Substitutions in a minibinder against a Brevundimonas peptidase C39-like domain-containing protein

Target sequence: MTELRGFPVYQQATDNSCWAATARAVLNYYGAGGGAVYASDQALGVAWQTASPSANPSHADINVQQSAAGALLDLGVNNAMDDAALPTWDEIVQQIDQGFPMLTIISGQPLAPGQARNPAAQQGHWMVIVGYQVIEGQQALIVMDPSYGRDFEYKQFDPAVCGPFPQGTPTQYWQNTSYLDPPAAAARLETPKSDS

Starting binder sequence: MKEELEKLLKTLKKYLRSEKFQEKMSKKERQDLYERWSKVKTIVVSNPDGNFSSDEIKSIIEFLKVIIKVVKKVFFA

Folding the sequences together gives this model.
């Protein structure tokens, strides 16, 4: 079992602020050594509105579904890269083993046959993949799901369907998952600069 | 063509996320490249027989042109 040590568990403050809860969880995780601290979904929304003003909706209106990926981009996690609705098991393991969360969005709408991901997905339920485990030969994903505020949740690993682990009737489908490599500034402090 | 594109996309995914690339590219430049990479990845995966439409081929060619400029900037500027 591997899960991100120190990744926070947040419950979304309003019905539609899952994007704010996931975005601030990632930002607080990466900033734990002295970076930004967002104490609430509202604080995240206000910070995003200040950094990148928007109208209709304002980013400070946290009870409107907005893009967690957009908030991360504007607030310092600017290495987000989309690959698939859900990456392969090996790719998830590699990210988690490096200490990197992955941002994902699910919805009740299955992808069309042959579609690899939904590049337009900004409406739905945002979660963060924070770990993995193999339990009795079955692959499980460990997620921070902002519908719940106590603990991480466990999901079956399936390329299309987001369902509860070890089993359950799934009603949600993976739409898009982003790699969230950490800000380069932290990595740069550990790497000697070379002349080019 | 499809197999070569899959190999290229895999290699570029690693490169576009590397510290060397990130040090040389602005936030806007990196995000534009990530979007272009993601679009080409979707095109390739969505066409398992390797038959791409003319619009899809145009998107692939534009990505390759941008990649050539990036290689020049990172290694020769």
């Amino acid at each position: 079992m591997t899960e991100l040590r120190g990744f926070p568990v947040y419950q979304q403050a309003t019905d539609n602020s899952c994007w704010a809860a996931t975005a601030r969880a990632v930002l607080n995780y990466y900033g734990a050594g002295g970076g930004a601290v967002y104490a609430s979904d509202q604080a995240l929304g206000v910070a995003w509105q200040t950094a990148s003003p928007s109208a209709n909706p304002s980013h400070a209106d946290i009870n409107v579904q907005q893009s967690a990926a957009g908030a991360l981009l504007d607030l310092g996690v600017n290495n987000a890269m989309d690959d698939a609705a859900l990456p392969t098991w090996d790719e998830i393991v590699q990210q988690i083993d490096q200490g990197f969360p992955m941002l994902t969005i699910i919805s009740g709408q299955p992808l069309a046959p042959g579609q690899a991901r939904n590049p337009a997905a900004q409406q739905g339920h945002w979660m963060v993949i924070v770990g993995y485990q193999v339990i009795e030969g079955q692959q499980a994903l460990i997620v921070m799901d902002p519908s719940y505020g106590r603990d991480f949740e466990y999901k079956q690993f399936d390329p299309a369907v987001c369902g509860p682990f070890p089993q359950g009737t799934p009603t949600q489908y993976w739409q898009n998952t982003s790699y969230l490599d950490p800000p380069a500034a932290a990595a740069r402090l550990e790497t000697p600069k070379s002349d080019s | 063509m499809k197999e070569e594109l899959e190999k290229l996309l895999k290699t570029l995914k690693k490169y576009l996320r590397s510290e060397k690339f990130q040090e040389k590219m602005s936030k806007k430049e990196r995000q534009d490249l990530y979007e272009r990479w993601s679009k080409v990845k979707t095109i390739v995966v969505s066409n398992p027989d390797g038959n791409f439409s003319s619009d899809e081929i145009k998107s692939i060619i534009e990505f390759l042109k941008v990649i050539i400029k990036v290689v020049k900037k990172v290694f020769f500027a």

Every structure and outcome here reflects a computed view of the interface, not a laboratory measurement.

Trial 1. With binder Gln31 to Glu, Tyr34 to Arg and Thr42 to Glu, does the variant hold onto the target as well as its parent, the best design so far?

Result: No, it is predicted to hold on far less well, and the starting design stays. All three positions lie in helix 3. Gln31 rested against target Leu73, Tyr34 covered target Asn79, Ala80 and Met81, and Thr42 hydrogen-bonded to target Arg117. The variant has no reliable placement. Trading a ring for a charge beside a methionine may be costly, but no substitution is isolated.

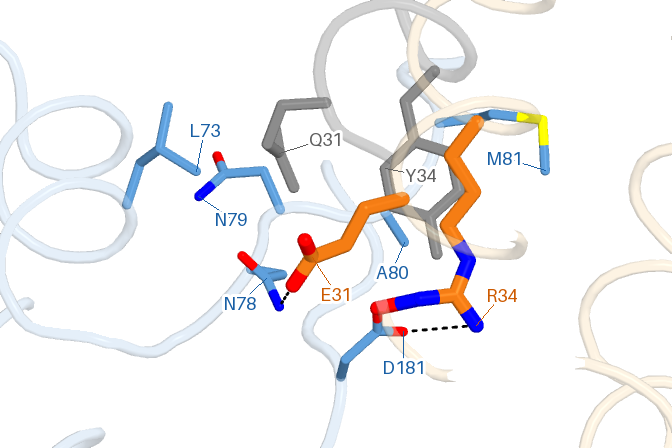
Tyr34 to Arg and Gln31 to Glu near target Leu73, Asn79 and Met81, with old side chains gray, new ones orange and target residues blue. Here and below, any dashes link polar atoms that lie close in one sampled model; the text counts only contacts that most of the models share.

Trial 2. Do Gln22 to Leu, Trp37 to Asn and Lys41 to Ser weaken the interaction?

Result: Yes, the predicted interaction is much weaker, and the parent stays. Gln22, in helix 2, hydrogen-bonded to target Asn79, which a leucine side chain cannot do. In helix 3, Trp37 lay against target Met81 and Asp83, and Lys41 formed a salt bridge with that aspartate. Any of these losses could explain why no convincing complex emerges.

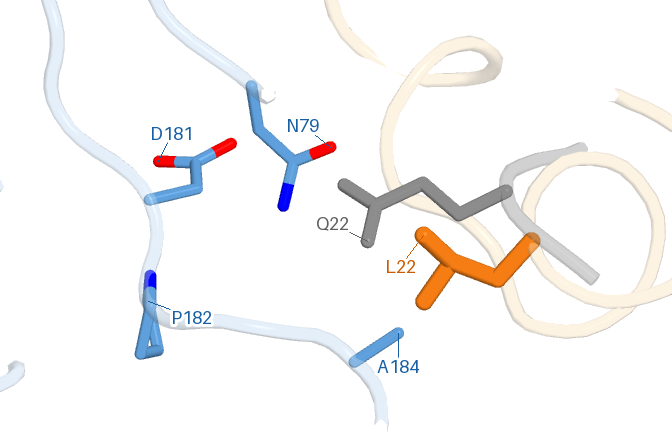
Gln22 to Leu, overlaid on the parent's pose, near target Asn79 and Asp181.

Trial 3. With Trp37 to Phe, Lys39 to Ile and Lys41 to Ser, does the variant bind more tightly than the parent?

Result: Yes, it is predicted to bind more tightly and becomes the parent. Phe37 keeps the tryptophan's contacts with target Met81 and Asp83. Ser41 replaces the salt bridge with hydrogen bonds to target Asp83 and the backbone of target Ala84. Lys39 only grazed target Arg117, and Ile39 makes no lasting contact. Binder Leu16 now reaches target Met81, while binder Lys27 and Ser38 lose hydrogen bonds to the target backbone. The credit belongs to the set, though Ser41 alone evidently does not account for the previous trial's loss.

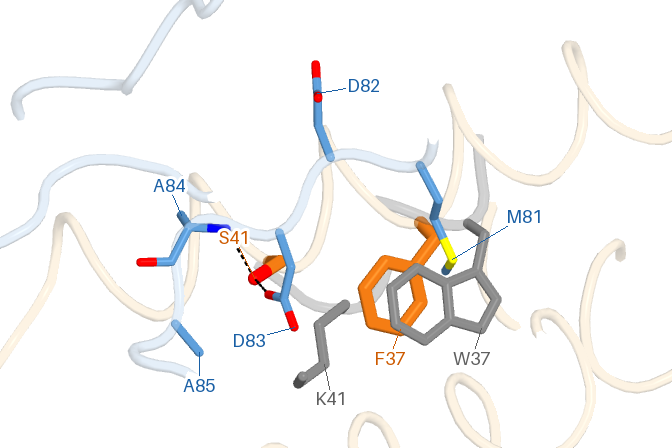
Trp37 to Phe and Lys41 to Ser beside target Met81, Asp83 and Ala84.

Trial 4. Does the Ser41 to Glu variant still hold onto the target as well as before?

Result: No, its predicted hold is far poorer, so Ser41 stays. The serine hydrogen-bonded to target Asp83 and Ala84, whereas the variant finds no dependable position. Since the long lysine was accommodated here earlier, repulsion from target Asp83 is a likelier cause than size.

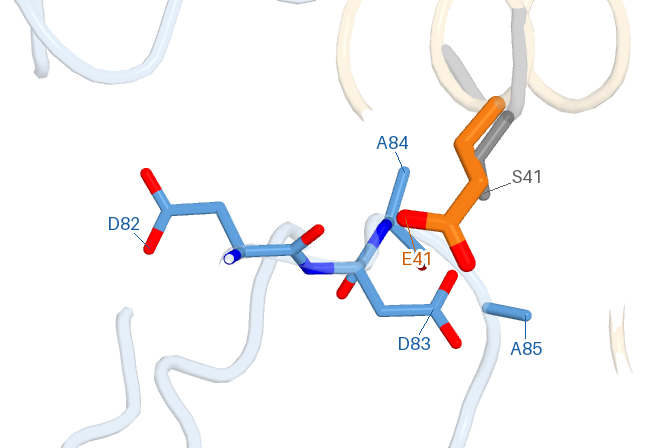
Ser41 to Glu, overlaid on the parent's pose, beside target Asp83 and Ala84.

Trial 5. Do Glu19 to Asp, Arg30 to Lys and Tyr34 to Ala weaken the interaction?

Result: Yes, the modelled interaction weakens greatly, and the parent is kept. Asp19, in helix 2, gains a salt bridge with target Arg188, where Glu19 only brushed target Ala184. However, Lys30 in helix 3 loses the arginine's hydrogen bond to target Asn79, and Ala34 touches only Met81 of the target stretch that the tyrosine covered. These central losses probably outweigh the new charge pair.

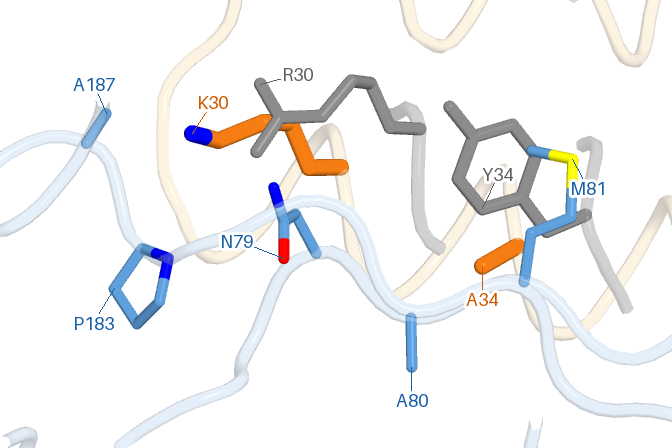
Tyr34 to Ala and Arg30 to Lys near target Asn79, Ala80 and Met81.

Trial 6. Do Lys13 to Tyr, Leu16 to Val and Arg30 to Glu give tighter binding than the parent?

Result: No, predicted binding is much looser, and none is kept. Lys13, in helix 1, formed salt bridges with target Asp83 and Glu91 and a hydrogen bond with target Tyr179. Tyrosine lacks that charge, valine has less reach than the Leu16 that met target Met81, and glutamate cannot donate a hydrogen bond to target Asn79 as arginine can. The variant cannot be placed with confidence, and the causes cannot be separated.

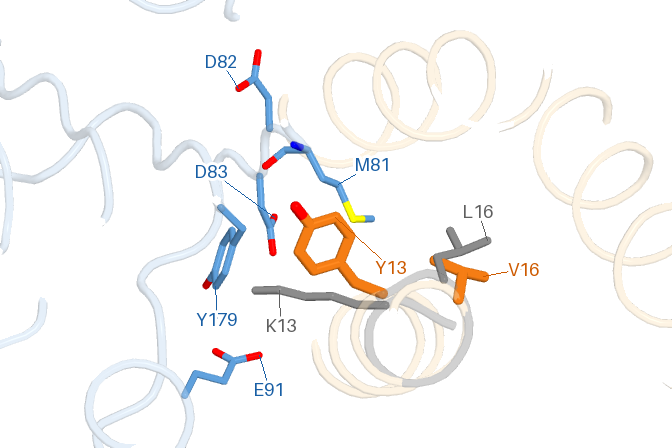
Lys13 to Tyr and Leu16 to Val, overlaid on the parent's pose, near target Met81, Asp83 and Glu91.

Trial 7. With Glu23 to Ala, Phe37 to Leu and Ser46 to Glu, does the binder hold on as well as before?

Result: No, it is computed to hold on far less well, and the parent remains. Ala23 loses the glutamate's contact with target Ala186, and Leu37 no longer stays against target Met81 and Asp83. Glu46, like the serine, only skims target Arg117. The binder shifts, and its Lys13 loses its bonds to target Glu91 and Tyr179. An aromatic ring at position 37 may help keep the helices seated.

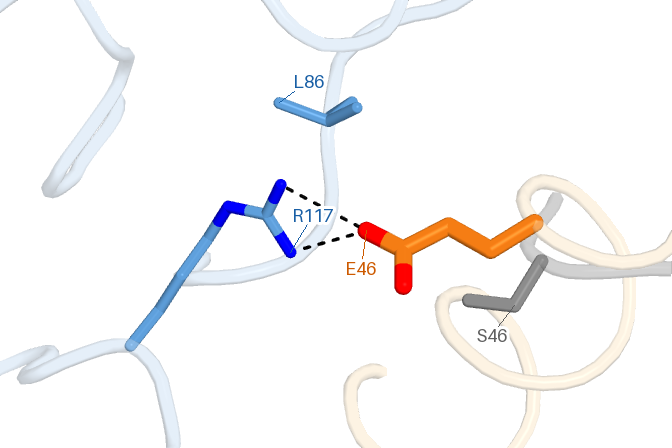
Ser46 to Glu near target Leu86 and Arg117, with the parent overlaid on the variant's pose.

Trial 8. Do Arg17 to His, Glu23 to Gln and Asn47 to Gln weaken the interaction?

Result: Yes, the prediction is far weaker, so all are dropped. In helix 1, His17 still lies against target Met81 and Tyr179 and adds a backbone hydrogen bond to the latter, but it lacks the arginine's salt bridge to target Asp181 and hydrogen bond to target Gln95. Gln23 loses touch with target Ala186, and loop position 47 has no stable contact either way. The binder moves, its Arg30 leaving target Asn79 for Asp181. The shorter, mostly neutral histidine is a plausible cause.

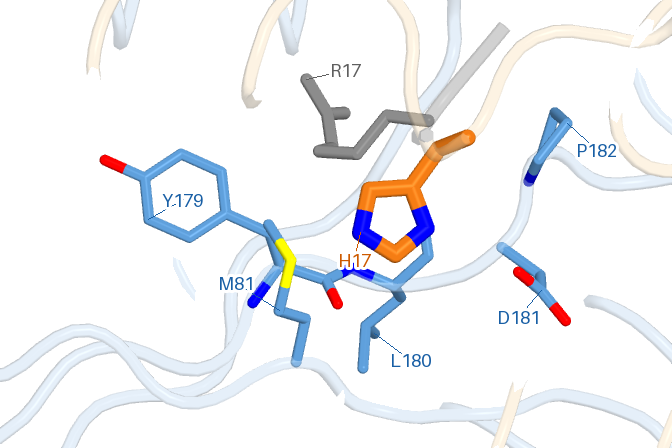
Arg17 to His near target Met81, Tyr179 and Asp181, with the parent overlaid on the variant's pose.

Trial 9. With Arg17 to His, Tyr34 to Phe and Phe37 to Asn, does the variant bind more tightly than the parent?

Result: No, it is expected to bind far less tightly, and the parent stands. All three original side chains touched target Met81, and the variant has no trustworthy binding position. His17 and Asn37 each appeared in earlier weak variants, so this says little about the Tyr34 hydroxyl.

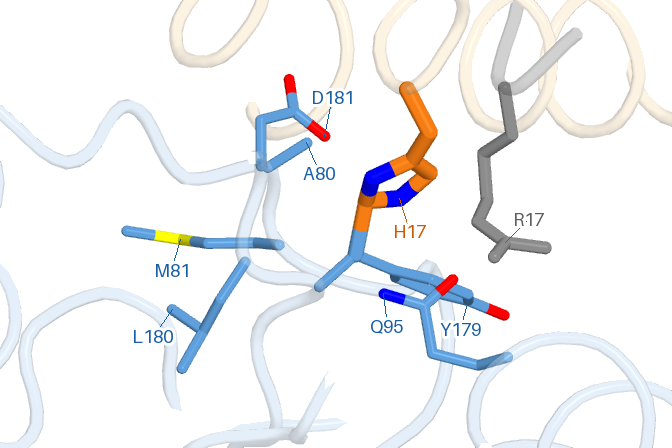
Arg17 to His near target Met81, Gln95, Tyr179 and Asp181.

Trial 10. Does the Lys13 to Leu variant keep the parent's hold on the target?

Result: No, the predicted hold is far weaker, and Lys13 stays. Leucine can offer neither the salt bridges to target Asp83 and Glu91 nor the hydrogen bond to target Tyr179, and no clear complex forms in the prediction. This lone substitution suggests that the acidic patch needs the lysine's charged tip.

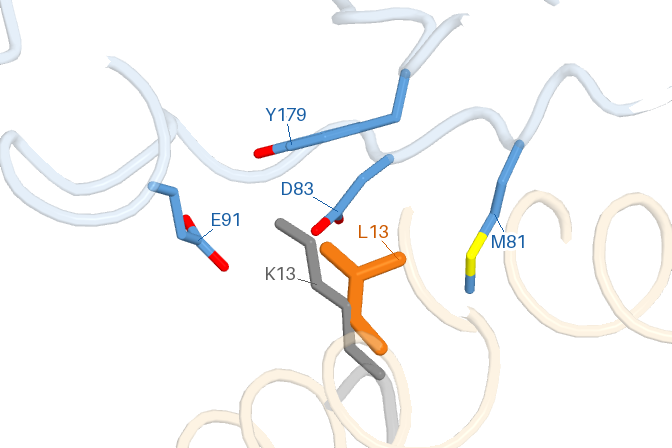
Lys13 to Leu, overlaid on the parent's pose, near target Asp83, Glu91 and Tyr179.

Trial 11. Does Glu56 to Asp weaken the interaction?

Result: No, the predicted interaction is essentially unaffected, and the parent is retained. Neither acid at this helix 4 position makes sustained contact with the target, which probably explains the tolerance. Binder Val45 loses contact with target Arg117 at no apparent cost.

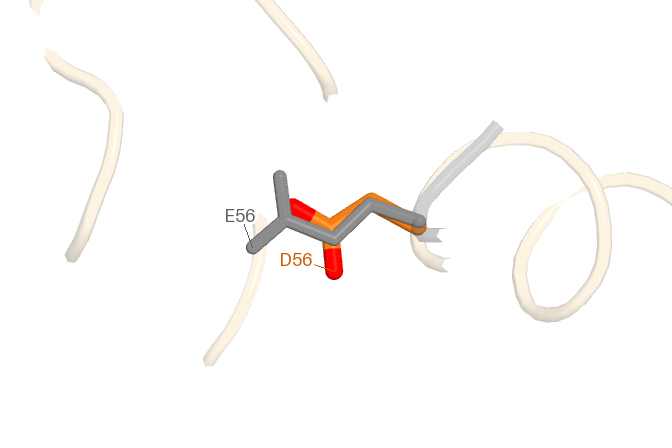
Glu56 to Asp, with the parent overlaid on the variant's pose and no target residue close enough to draw.

Trial 12. Does the Thr42 to Lys variant bind more tightly than the parent?

Result: Yes, it is predicted to bind more tightly and becomes the parent. In the outgoing parent, Thr42 scarcely met target Ala84. Lys42 rests against Pro119 in a target loop without forming a salt bridge, so reach may matter more than charge. Binder Arg30 also nestles against target Asn79, while binder Ser41 loses its hydrogen bond to target Asp83 and binder Val45 leaves target Ala85.

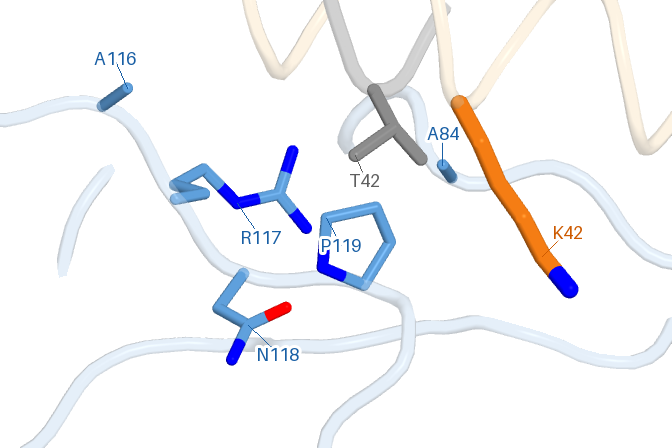
Thr42 to Lys near target Ala84, Arg117 and Pro119.

Trial 13. With Arg17 to Glu, does the binder hold on as well as before?

Result: No, its modelled hold is far poorer, so Arg17 stays. The arginine lay along target Met81 and Tyr179 while bonding to target Gln95 and Asp181. The variant has no credible placement, probably because glutamate turns attraction to that aspartate into repulsion.

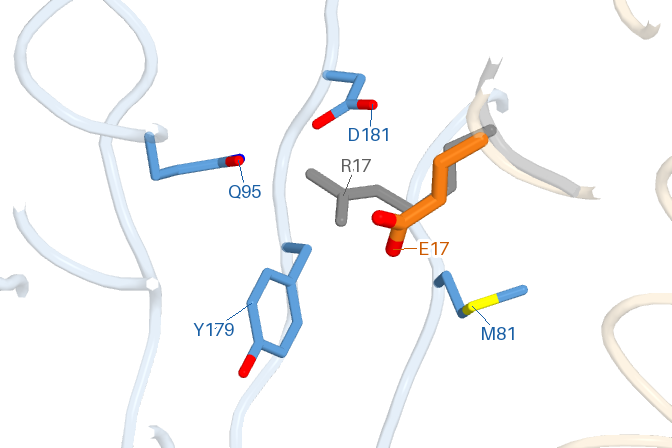
Arg17 to Glu, overlaid on the parent's pose, near target Gln95, Tyr179 and Asp181.

Trial 14. Do Leu16 to Ser, Arg17 to Ser and Arg30 to Leu weaken the interaction?

Result: Yes, the computed interaction is much weaker, and the parent is kept. Small serines replace side chains that covered target Met81, Ser17 cannot form the salt bridge to target Asp181, and Leu30 cannot hydrogen-bond to target Asn79. No position on the target is reliably predicted, and the blame cannot be apportioned.

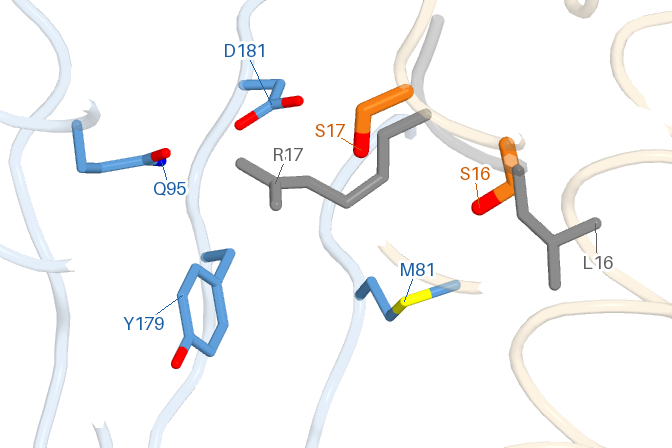
Arg17 to Ser and Leu16 to Ser, overlaid on the parent's pose, near target Met81, Tyr179 and Asp181.

Trial 15. Does the Val45 to Tyr variant bind more tightly than the parent?

Result: No, it is predicted to bind less tightly, so Val45 stays. In helix 3, the valine touched target Ala84 and Arg117, whereas the tyrosine touches target Ala84 and Ala85. Binder Ser46 takes over from Lys42 against target Pro119, and binder Gln22 switches its hydrogen bond from target Asn79 to the backbone of target Ala184. The bulky ring may nudge the binder out of its better fit.

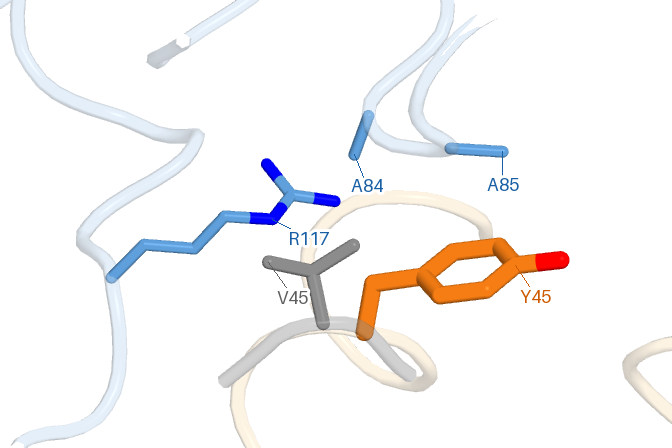
Val45 to Tyr beside target Ala84, Ala85 and Arg117.

The best design overall comes from trial 12 and carries Trp37 to Phe, Lys39 to Ile, Lys41 to Ser and Thr42 to Lys. It is predicted to bind far better than the starting design, with a confidently modelled interface.

Final binder sequence: MKEELEKLLKTLKKYLRSEKFQEKMSKKERQDLYERFSIVSKIVVSNPDGNFSSDEIKSIIEFLKVIIKVVKKVFFA

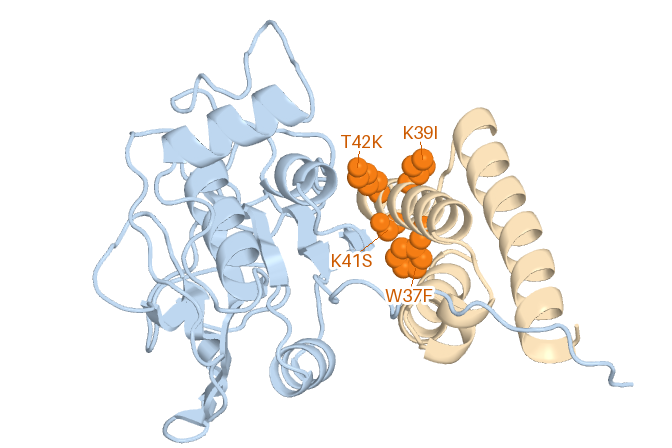
The final complex, with the target pale blue, the binder pale orange and side chains that differ from the start as orange spheres.

What does this target want from a binder? The predictions favor long, positive side chains in helix 1: Lys13 facing target Asp83, Glu91 and Tyr179, and Arg17 facing target Asp181 and Gln95. They favor covering target Met81 with binder Leu16 and aromatic rings at 34 and 37, and offering target Asn79 hydrogen bonds from binder Gln22 and Arg30, although these positions changed only in combination. Further along helix 3, they favor Ser41 by the backbone of target Ala84, a long Lys42 reaching target Pro119, and a compact Val45. They disfavor removing the charge at 13, placing acids at 17 or 41, adding a bulky ring at 45 and, less certainly, trimming the side chains around target Met81.